Side-chain swaps in a minibinder against a CSD domain-containing protein

Our target came from a CSD domain-containing protein: MASGKVNWFNNAKGFGFLRVEGYEEDIFVHYSQIEMEGYKTLKAGQLVQFEKIVEGRKGKQAERVSPATTPATDEPLAMTAQKEETA

Our starting design was a 73-residue minibinder: PPPDDPMEQILMGMIADLKDPKKVNKQLARDYAMDYRAIERYLKNNGLSEYYPLLEELRILVEKQKRRYGLPQ

Folding the sequences together gives this model.
């Protein structure tokens, strides 16, 4: 069982790409490989686990992908030199 | 049923969406321009040249819709 982070996911078409440690390229994920209850979708920044990456004639794809059990969504650090004025 | 070729189905579906005047709008054109760049990178990084004709057709449609809606390059 390995882990990765969702780069982005297109809910309407049911596909997206993962960032996986040890891989320089994005890893393809199709909704048919998502193991979750209800509507099968992923969100950008979501941590996932998967059984394996298959490398075949159709590229590198993650199989049997599911949400990671820990809440490890890394919020992007949106802080630039942000000035907050007192209301 | 699950598709035998998910990448082909995705590309053909996006092409059909951009050709459908009832589906295409500024937001879809913007979203598909972003999707195109990610798909292009994936296909080229994996050497999947069998999809290049579909990728090119999608590129042409994305560029057409970007011009239609005044979207940035």
């Amino acid at each position: 069982m390995a882990s990765g982070k969702v780069n982005w996911f297109n809910n309407a078409k049911g596909f997206g790409f993962l960032r996986v440690e040890g891989y320089e390229e994005d890893i393809f994920v199709h909704y048919s490989q998502i193991e979750m209850e209800g509507y099968k979708t992923l969100k950008a920044g979501q941590l996932v686990q998967f059984e394996k990456i298959v490398e075949g004639r159709k590229g590198k794809q993650a199989e049997r992908v599911s949400p990671a059990t820990t809440p490890a969504t890394d919020e992007p650090l949106a802080m630039t030199a942000q000035k907050e004025e007192t209301a | 049923p699950p598709p035998d070729d998910p990448m082909e189905q995705i590309l053909m579906g996006m092409i059909a969406d951009l050709k459908d005047p009832k589906k295409v709008n500024k937001q879809l054109a913007r979203d598909y321009a972003m999707d195109y760049r990610a798909i292009e990178r994936y296909l080229k990084n994996n050497g999947l040249s069998e999809y290049y004709p579909l990728l090119e057709e999608l590129r042409i449609l994305v560029e057409k819709q970007k011009r239609r809606y005044g979207l940035p390059q």

The site centred on the target's Trp8, Phe15, Phe17 and Phe28, aromatic residues on its strands, bordered by Asn10, His30 and charged loops. The binder laid Met7 and Ile10 from helix 1, and Ala38, Ile39 and Tyr42 from helix 2, across those rings. All the structures and outcomes here were computed, and none was measured. Each mutant carried swaps in the binder and was compared with the reference, the best design up to that point.

1. We begin with Asp35→Gln in helix 2, where the aspartate rested on target Trp8 and hydrogen-bonded to Asn10. This mutant was predicted to bind far more tightly and became the reference. Glutamine kept both interactions and also packed against Asn10, while binder Met34 gained contact with Trp8. A longer, uncharged side chain probably suited the edge of the aromatic patch better.

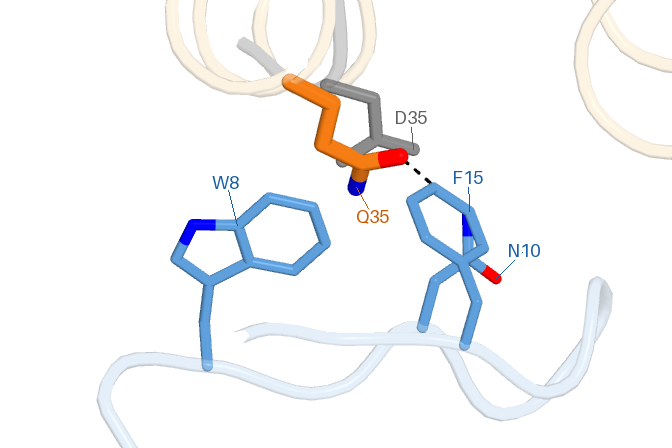
Asp35→Gln, with the old side chain gray, the new one orange, and target Trp8, Asn10 and Phe15 blue. Throughout, dashed lines are the polar contacts of just the one model drawn; the text counts only contacts that most of the models share.

2. Pro6→Asn replaced a helix 1 residue lying against target His30. Predicted binding was preserved, and the reference stayed. Asparagine added a hydrogen bond to His30, which perhaps only repaid the cost of shedding water.

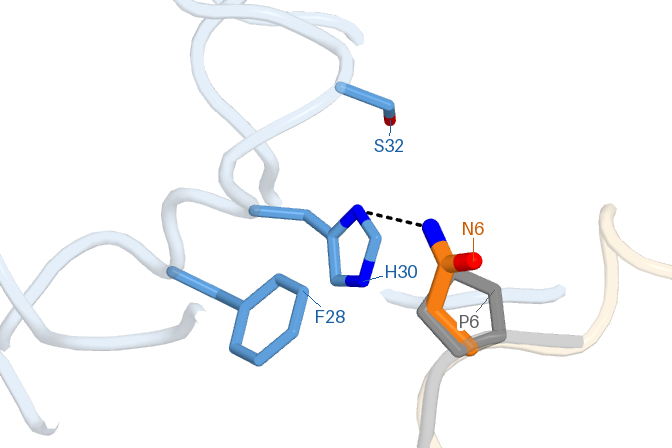
Pro6→Asn beside target Phe28, His30 and Ser32.

3. Next came Pro1→Tyr, Tyr32→Lys, Met34→Phe and Ile39→Met. Pro1 had no steady partner, Tyr32 grazed target Asn10 and Lys13, Met34 touched Trp8, and Ile39 covered Phe15 and Phe17. The set was predicted to be highly detrimental and was dropped. The binder could not be placed reliably, so no contacts explained the loss.

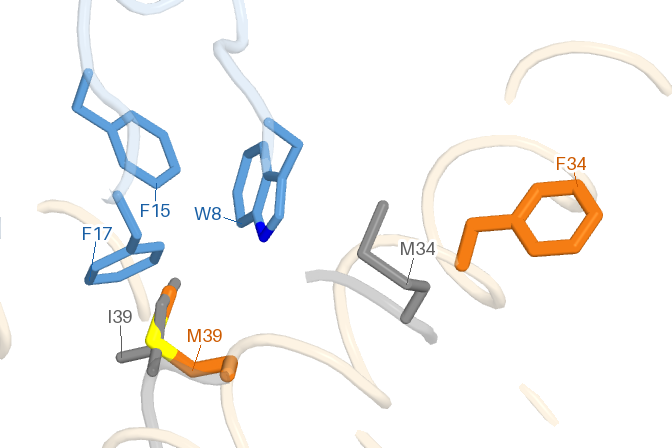
Ile39→Met and Met34→Phe with target Trp8, Phe15 and Phe17.

4. Pro6→Asn, at the contact with target His30, was paired with Ser49→Thr, off the interface in helix 3. This was a neutral change for modelled binding and was not kept. Asn6 still leaned on His30, and Thr49 found no partner.

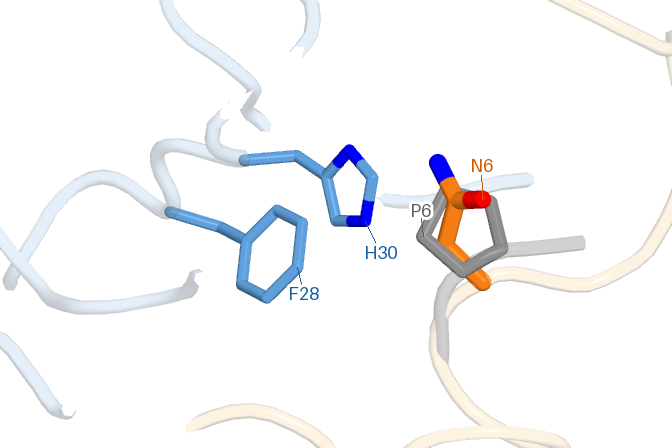
Pro6→Asn with target Phe28 and His30.

5. Leu48→Ile altered a loop residue that lay against target Lys58. The computed verdict was neutral, and leucine stayed. Isoleucine made the same contact, suggesting that either branching pattern could fit against the lysine.

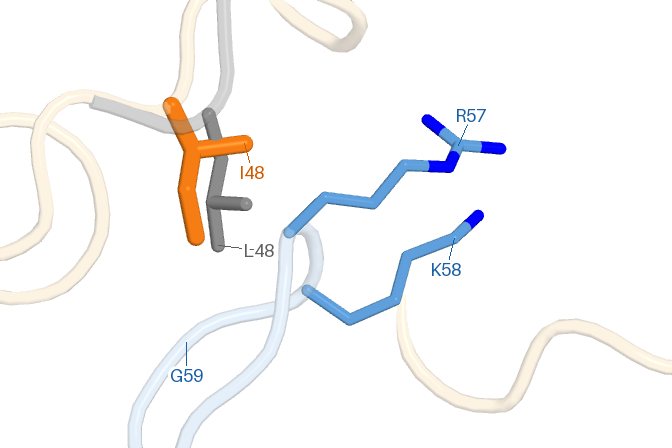
Leu48→Ile near target Arg57, Lys58 and Gly59.

6. This mutant combined Ile10→Val, Ala38→Met, Asn45→Gly and Asn46→Gln. Ile10 had touched target Phe15 and Phe28, Ala38 sat on Trp8 and Phe17, Asn45 brushed Glu25, and Asn46 met Gly59 and bonded to the Lys60 backbone. It was predicted to bind less tightly and was set aside. Gln46 kept the backbone bond, but Val10 lost Phe28 and Met38 lost Phe17. Binder Tyr42 also lost its bond to target Lys58, and binder Lys23 approached the like-charged target Lys13. Poorer coverage of the rings plausibly contributed.

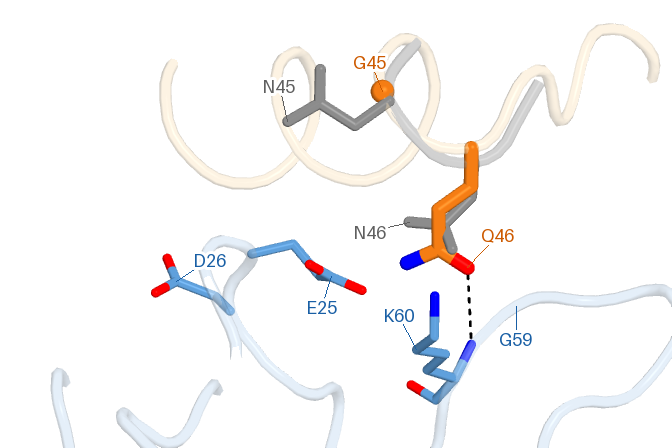
Asn46→Gln and Asn45→Gly, with the old binder laid onto the new pose, near target Glu25, Asp26, Gly59 and Lys60.

7. Ala38→Ser and Asn45→Ala changed the residue over target Trp8 and Phe17 and the one skimming Glu25. Predicted binding was about the same, so neither was adopted. Serine kept both rings and hydrogen-bonded to Trp8, while Ala45 settled against Glu25. Position 38 apparently tolerated a small polar group.

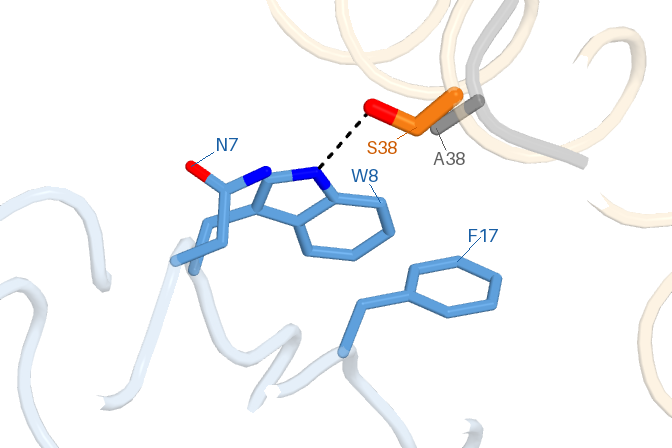
Ala38→Ser with target Asn7, Trp8 and Phe17.

8. Tyr32→Trp enlarged a helix 2 residue that scarcely reached target Asn10 and Lys13. The swap was predicted to be neutral, and tyrosine remained. Tryptophan did pack against Lys13, but that rim contact seemed to be worth little.

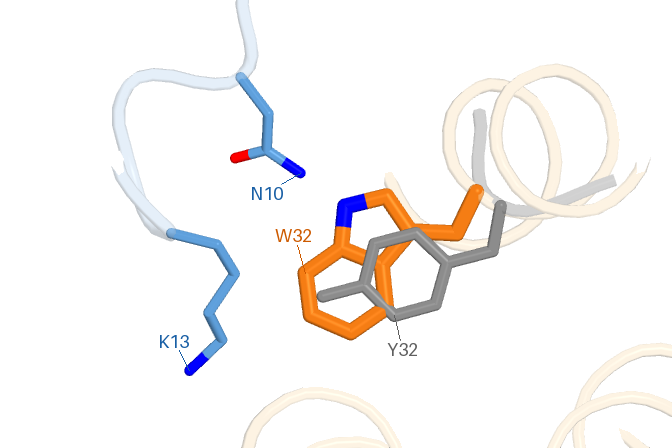
Tyr32→Trp beside target Asn10 and Lys13.

9. Met12→Arg, Tyr42→Trp, Asn45→Val and Tyr51→Phe came together. Tyr42 had covered target Phe17, Phe28 and Gly59 and bonded to the backbone of Lys58 and Lys60. Asn45 grazed Glu25, and the other two lacked steady contacts. The set was a predicted improvement and became the reference. Trp42 kept the packing, with backbone bonds now to target Asp26 and Lys60, and Val45 rested on Glu25. The broader ring may have filled the site better, though this mutant did not isolate it.

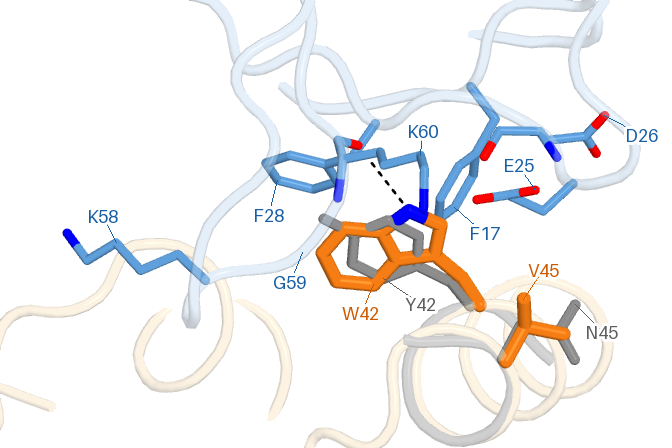
Tyr42→Trp and Asn45→Val among target Phe17, Glu25, Asp26, Phe28, Gly59 and Lys60.

10. Now consider Ile10→Leu, Met14→Asp, Asp31→Lys and Arg41→Ile. Ile10 lay on target Phe15 and Phe28, and Met14 on Phe15, while Asp31 and Arg41 had no steady partners in this reference. The computed verdict was strongly unfavorable, and the set was discarded. No trustworthy bound arrangement emerged. A charge beside Phe15 might have been costly, but no contacts could confirm that.

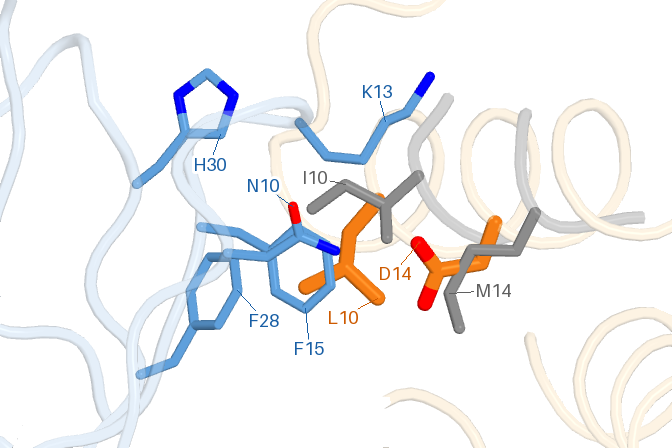
Ile10→Leu and Met14→Asp with target Lys13, Phe15 and Phe28.

11. Pro2→Gly and Asp20→Asn changed two loop residues with no lasting hold on the target. The mutant was predicted to bind more tightly and became the reference. Neither new residue engaged the target, so the contacts left the gain unexplained.

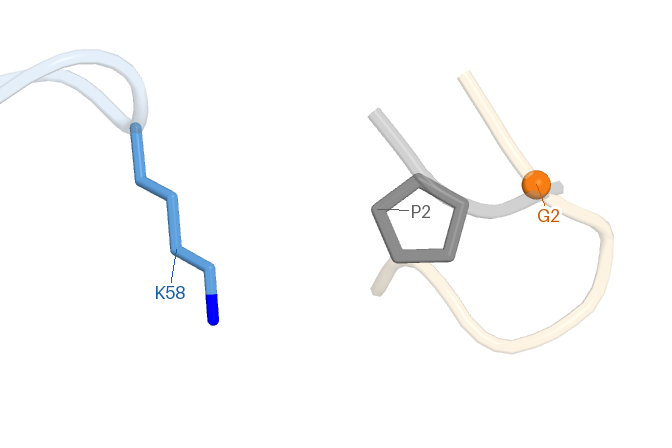
Pro2→Gly with target Lys58.

12. Pro6→Asn, against target His30, was joined by Ile60→Glu, away from the interface in binder helix 3. Predicted binding was severely impaired, and the reference held. Asn6 packed and hydrogen-bonded with His30, and Glu60 made no steady contact, so the interface offered no evident cause.

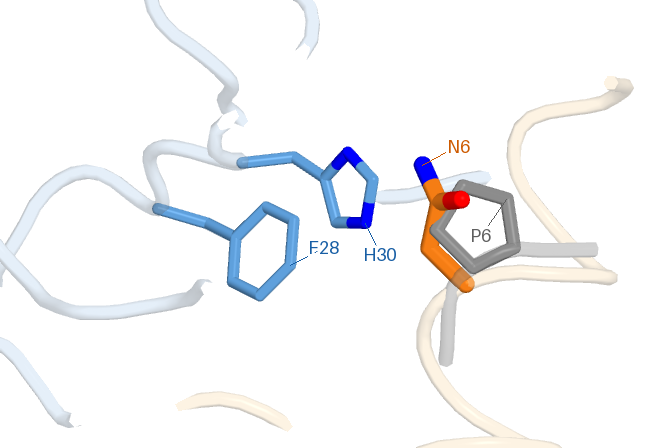
Pro6→Asn near target Phe28 and His30.

13. Pro6→Asn then came with Arg30→Lys. The proline had touched target His30, whereas binder Arg30, in helix 2, had no steady partner. The pair was predicted to be very detrimental and was dropped. Asn6 stayed on His30 and Lys30 remained free. Suspicion fell on the swap shared with the previous mutant.

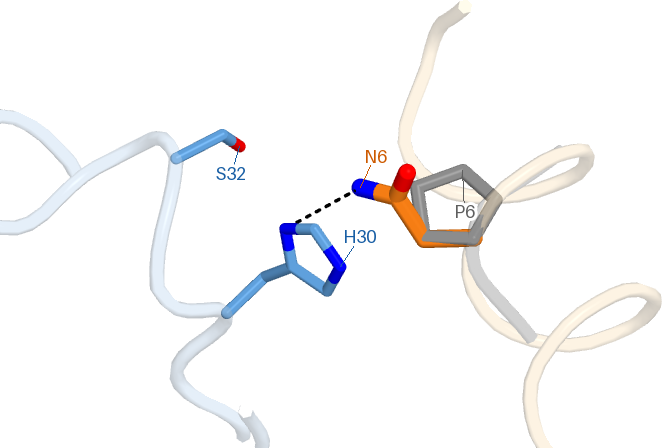
Pro6→Asn with target His30 and Ser32.

14. Gly13→Gln, Met14→Gln, Val45→Tyr and Asn46→Val spanned both contact helices. Binder Gly13 had brushed target Lys13, Met14 now leaned on that lysine, Val45 met Glu25, and Asn46 held Gly59 and the Lys60 backbone. The set was a large predicted setback and was not kept. The complex could not be modelled with confidence. Valine's side chain could not have supplied Asn46's hydrogen bond, which was one possible cause.

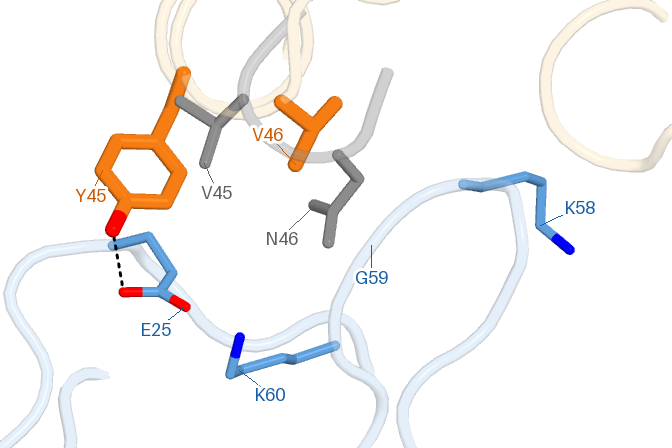
Asn46→Val and Val45→Tyr near target Glu25, Lys58, Gly59 and Lys60.

15. Met14→Glu accompanied the reversal Trp42→Tyr. Met14 had touched target Lys13, while Trp42 covered Phe17, Phe28, Gly59 and Lys60 and bonded to the Lys60 backbone. The computed verdict was heavily unfavorable, leaving the reference unchanged. Glu14 only skimmed target Asn10, Lys13 and Phe15, forming no salt bridge, and Tyr42 lost Lys60 altogether. Either loss could have mattered.

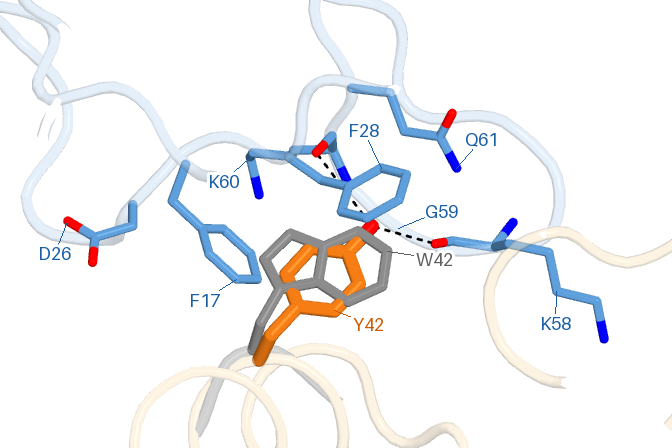
Trp42→Tyr among target Phe17, Phe28, Gly59 and Lys60.

16. Pro6→Asn was made alone in this reference, again at the contact with target His30. The mutant was predicted to bind far less tightly and was rejected. Asn6 packed and hydrogen-bonded just as it had when the swap was neutral, so its contacts did not explain the difference. Its effect evidently depended on the surrounding sequence, and it could have accounted for mutants 12 and 13.

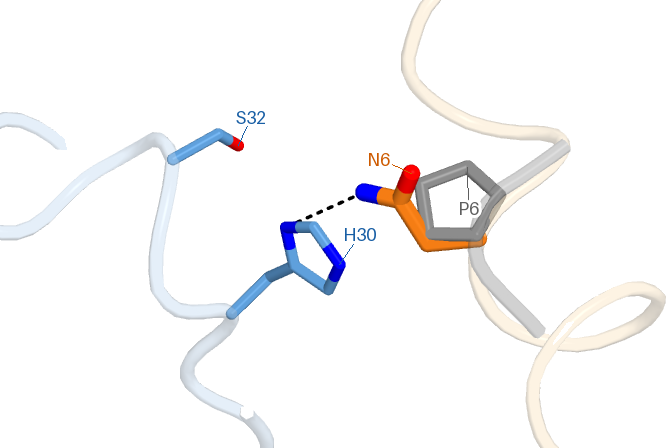
Pro6→Asn beside target His30 and Ser32.

17. Met7→Trp, Met34→Val, Gln35→Met and Ala38→Tyr all faced the aromatic patch. Met7 had touched target Phe28 and the other three Trp8, with Gln35 also bonding to Asn10 and Ala38 reaching Phe17. Predicted binding was greatly impaired, and none was kept. Trp7 and Met35 reached more target residues, and binder Asp5 met target Lys58, but Val34 lost Trp8 and the Asn10 bond vanished. Binder Trp42 and Asn46 also lost their bonds to target Lys60, and Val45 left Glu25. The added bulk may have shifted helix 2.

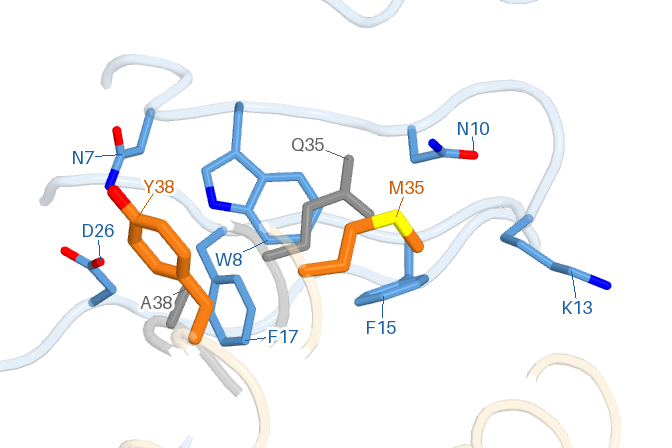
Gln35→Met and Ala38→Tyr with target Trp8, Asn10, Lys13, Phe15 and Phe17.

18. Met14→Phe, Asp17→Tyr, Trp42→Tyr and Leu48→Gln were combined. Met14 had leaned on target Lys13, Asp17 formed a salt bridge with it, Trp42 spanned Phe17, Phe28, Gly59 and Lys60, and Leu48 touched Lys58. The set was predicted to be strongly detrimental and was dropped. Phe14 added target Phe15, Tyr42 bonded to the Lys58 and Lys60 backbone, Gln48 bonded to that of Arg57, and packing around Lys58 grew. However, the salt bridge disappeared, as did binder Asn46's backbone bond and Val45's contact. Those losses probably outweighed the gains.

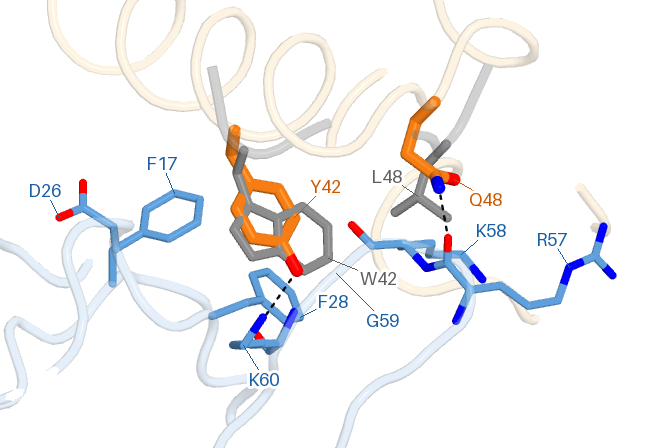
Trp42→Tyr and Leu48→Gln near target Phe17, Phe28, Arg57, Lys58 and Lys60.

The best design overall was mutant 11, confidently modelled and predicted to bind far better than the start. It carried Pro2→Gly, Met12→Arg, Asp20→Asn, Asp35→Gln, Tyr42→Trp, Asn45→Val and Tyr51→Phe.

Its sequence was: PGPDDPMEQILRGMIADLKNPKKVNKQLARDYAMQYRAIERWLKVNGLSEFYPLLEELRILVEKQKRRYGLPQ

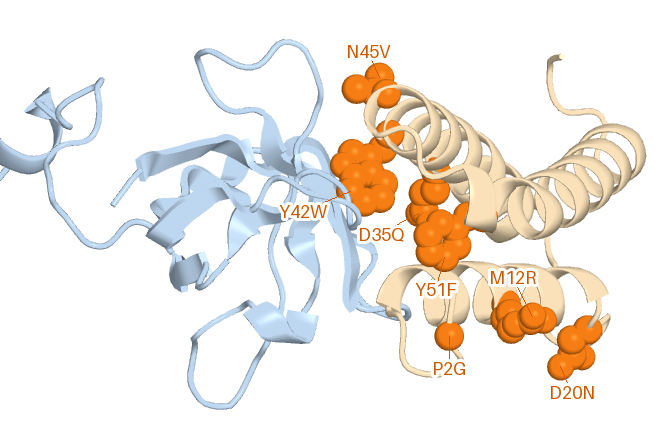
The final complex, with the target pale blue, the binder pale orange, and side chains that differ from the start as orange spheres.

So what did this target want? The predictions favored nonpolar cover for its aromatic patch, supplied by binder Met7, Ile10, Met34 and Ile39, with a small residue at 38. The clearest single gain was glutamine at 35, which packed against target Trp8 while bonding to Asn10. Tryptophan at 42 and asparagine at 46 held the target's Lys60 backbone, and aspartate at 17 paired with its Lys13, although these were only varied alongside other swaps. Around the rim, the favored binder had nonpolar Pro6, Met14, Val45 and Leu48.

The predictions disfavored combinations that put bulk at 38, placed acidic or polar residues at 14, or gave up the backbone bonds or the salt bridge. They also disfavored asparagine at 6 in the best design, a reminder that an extra hydrogen bond did not guarantee better predicted binding, and that a swap tolerated in one sequence could be costly in another.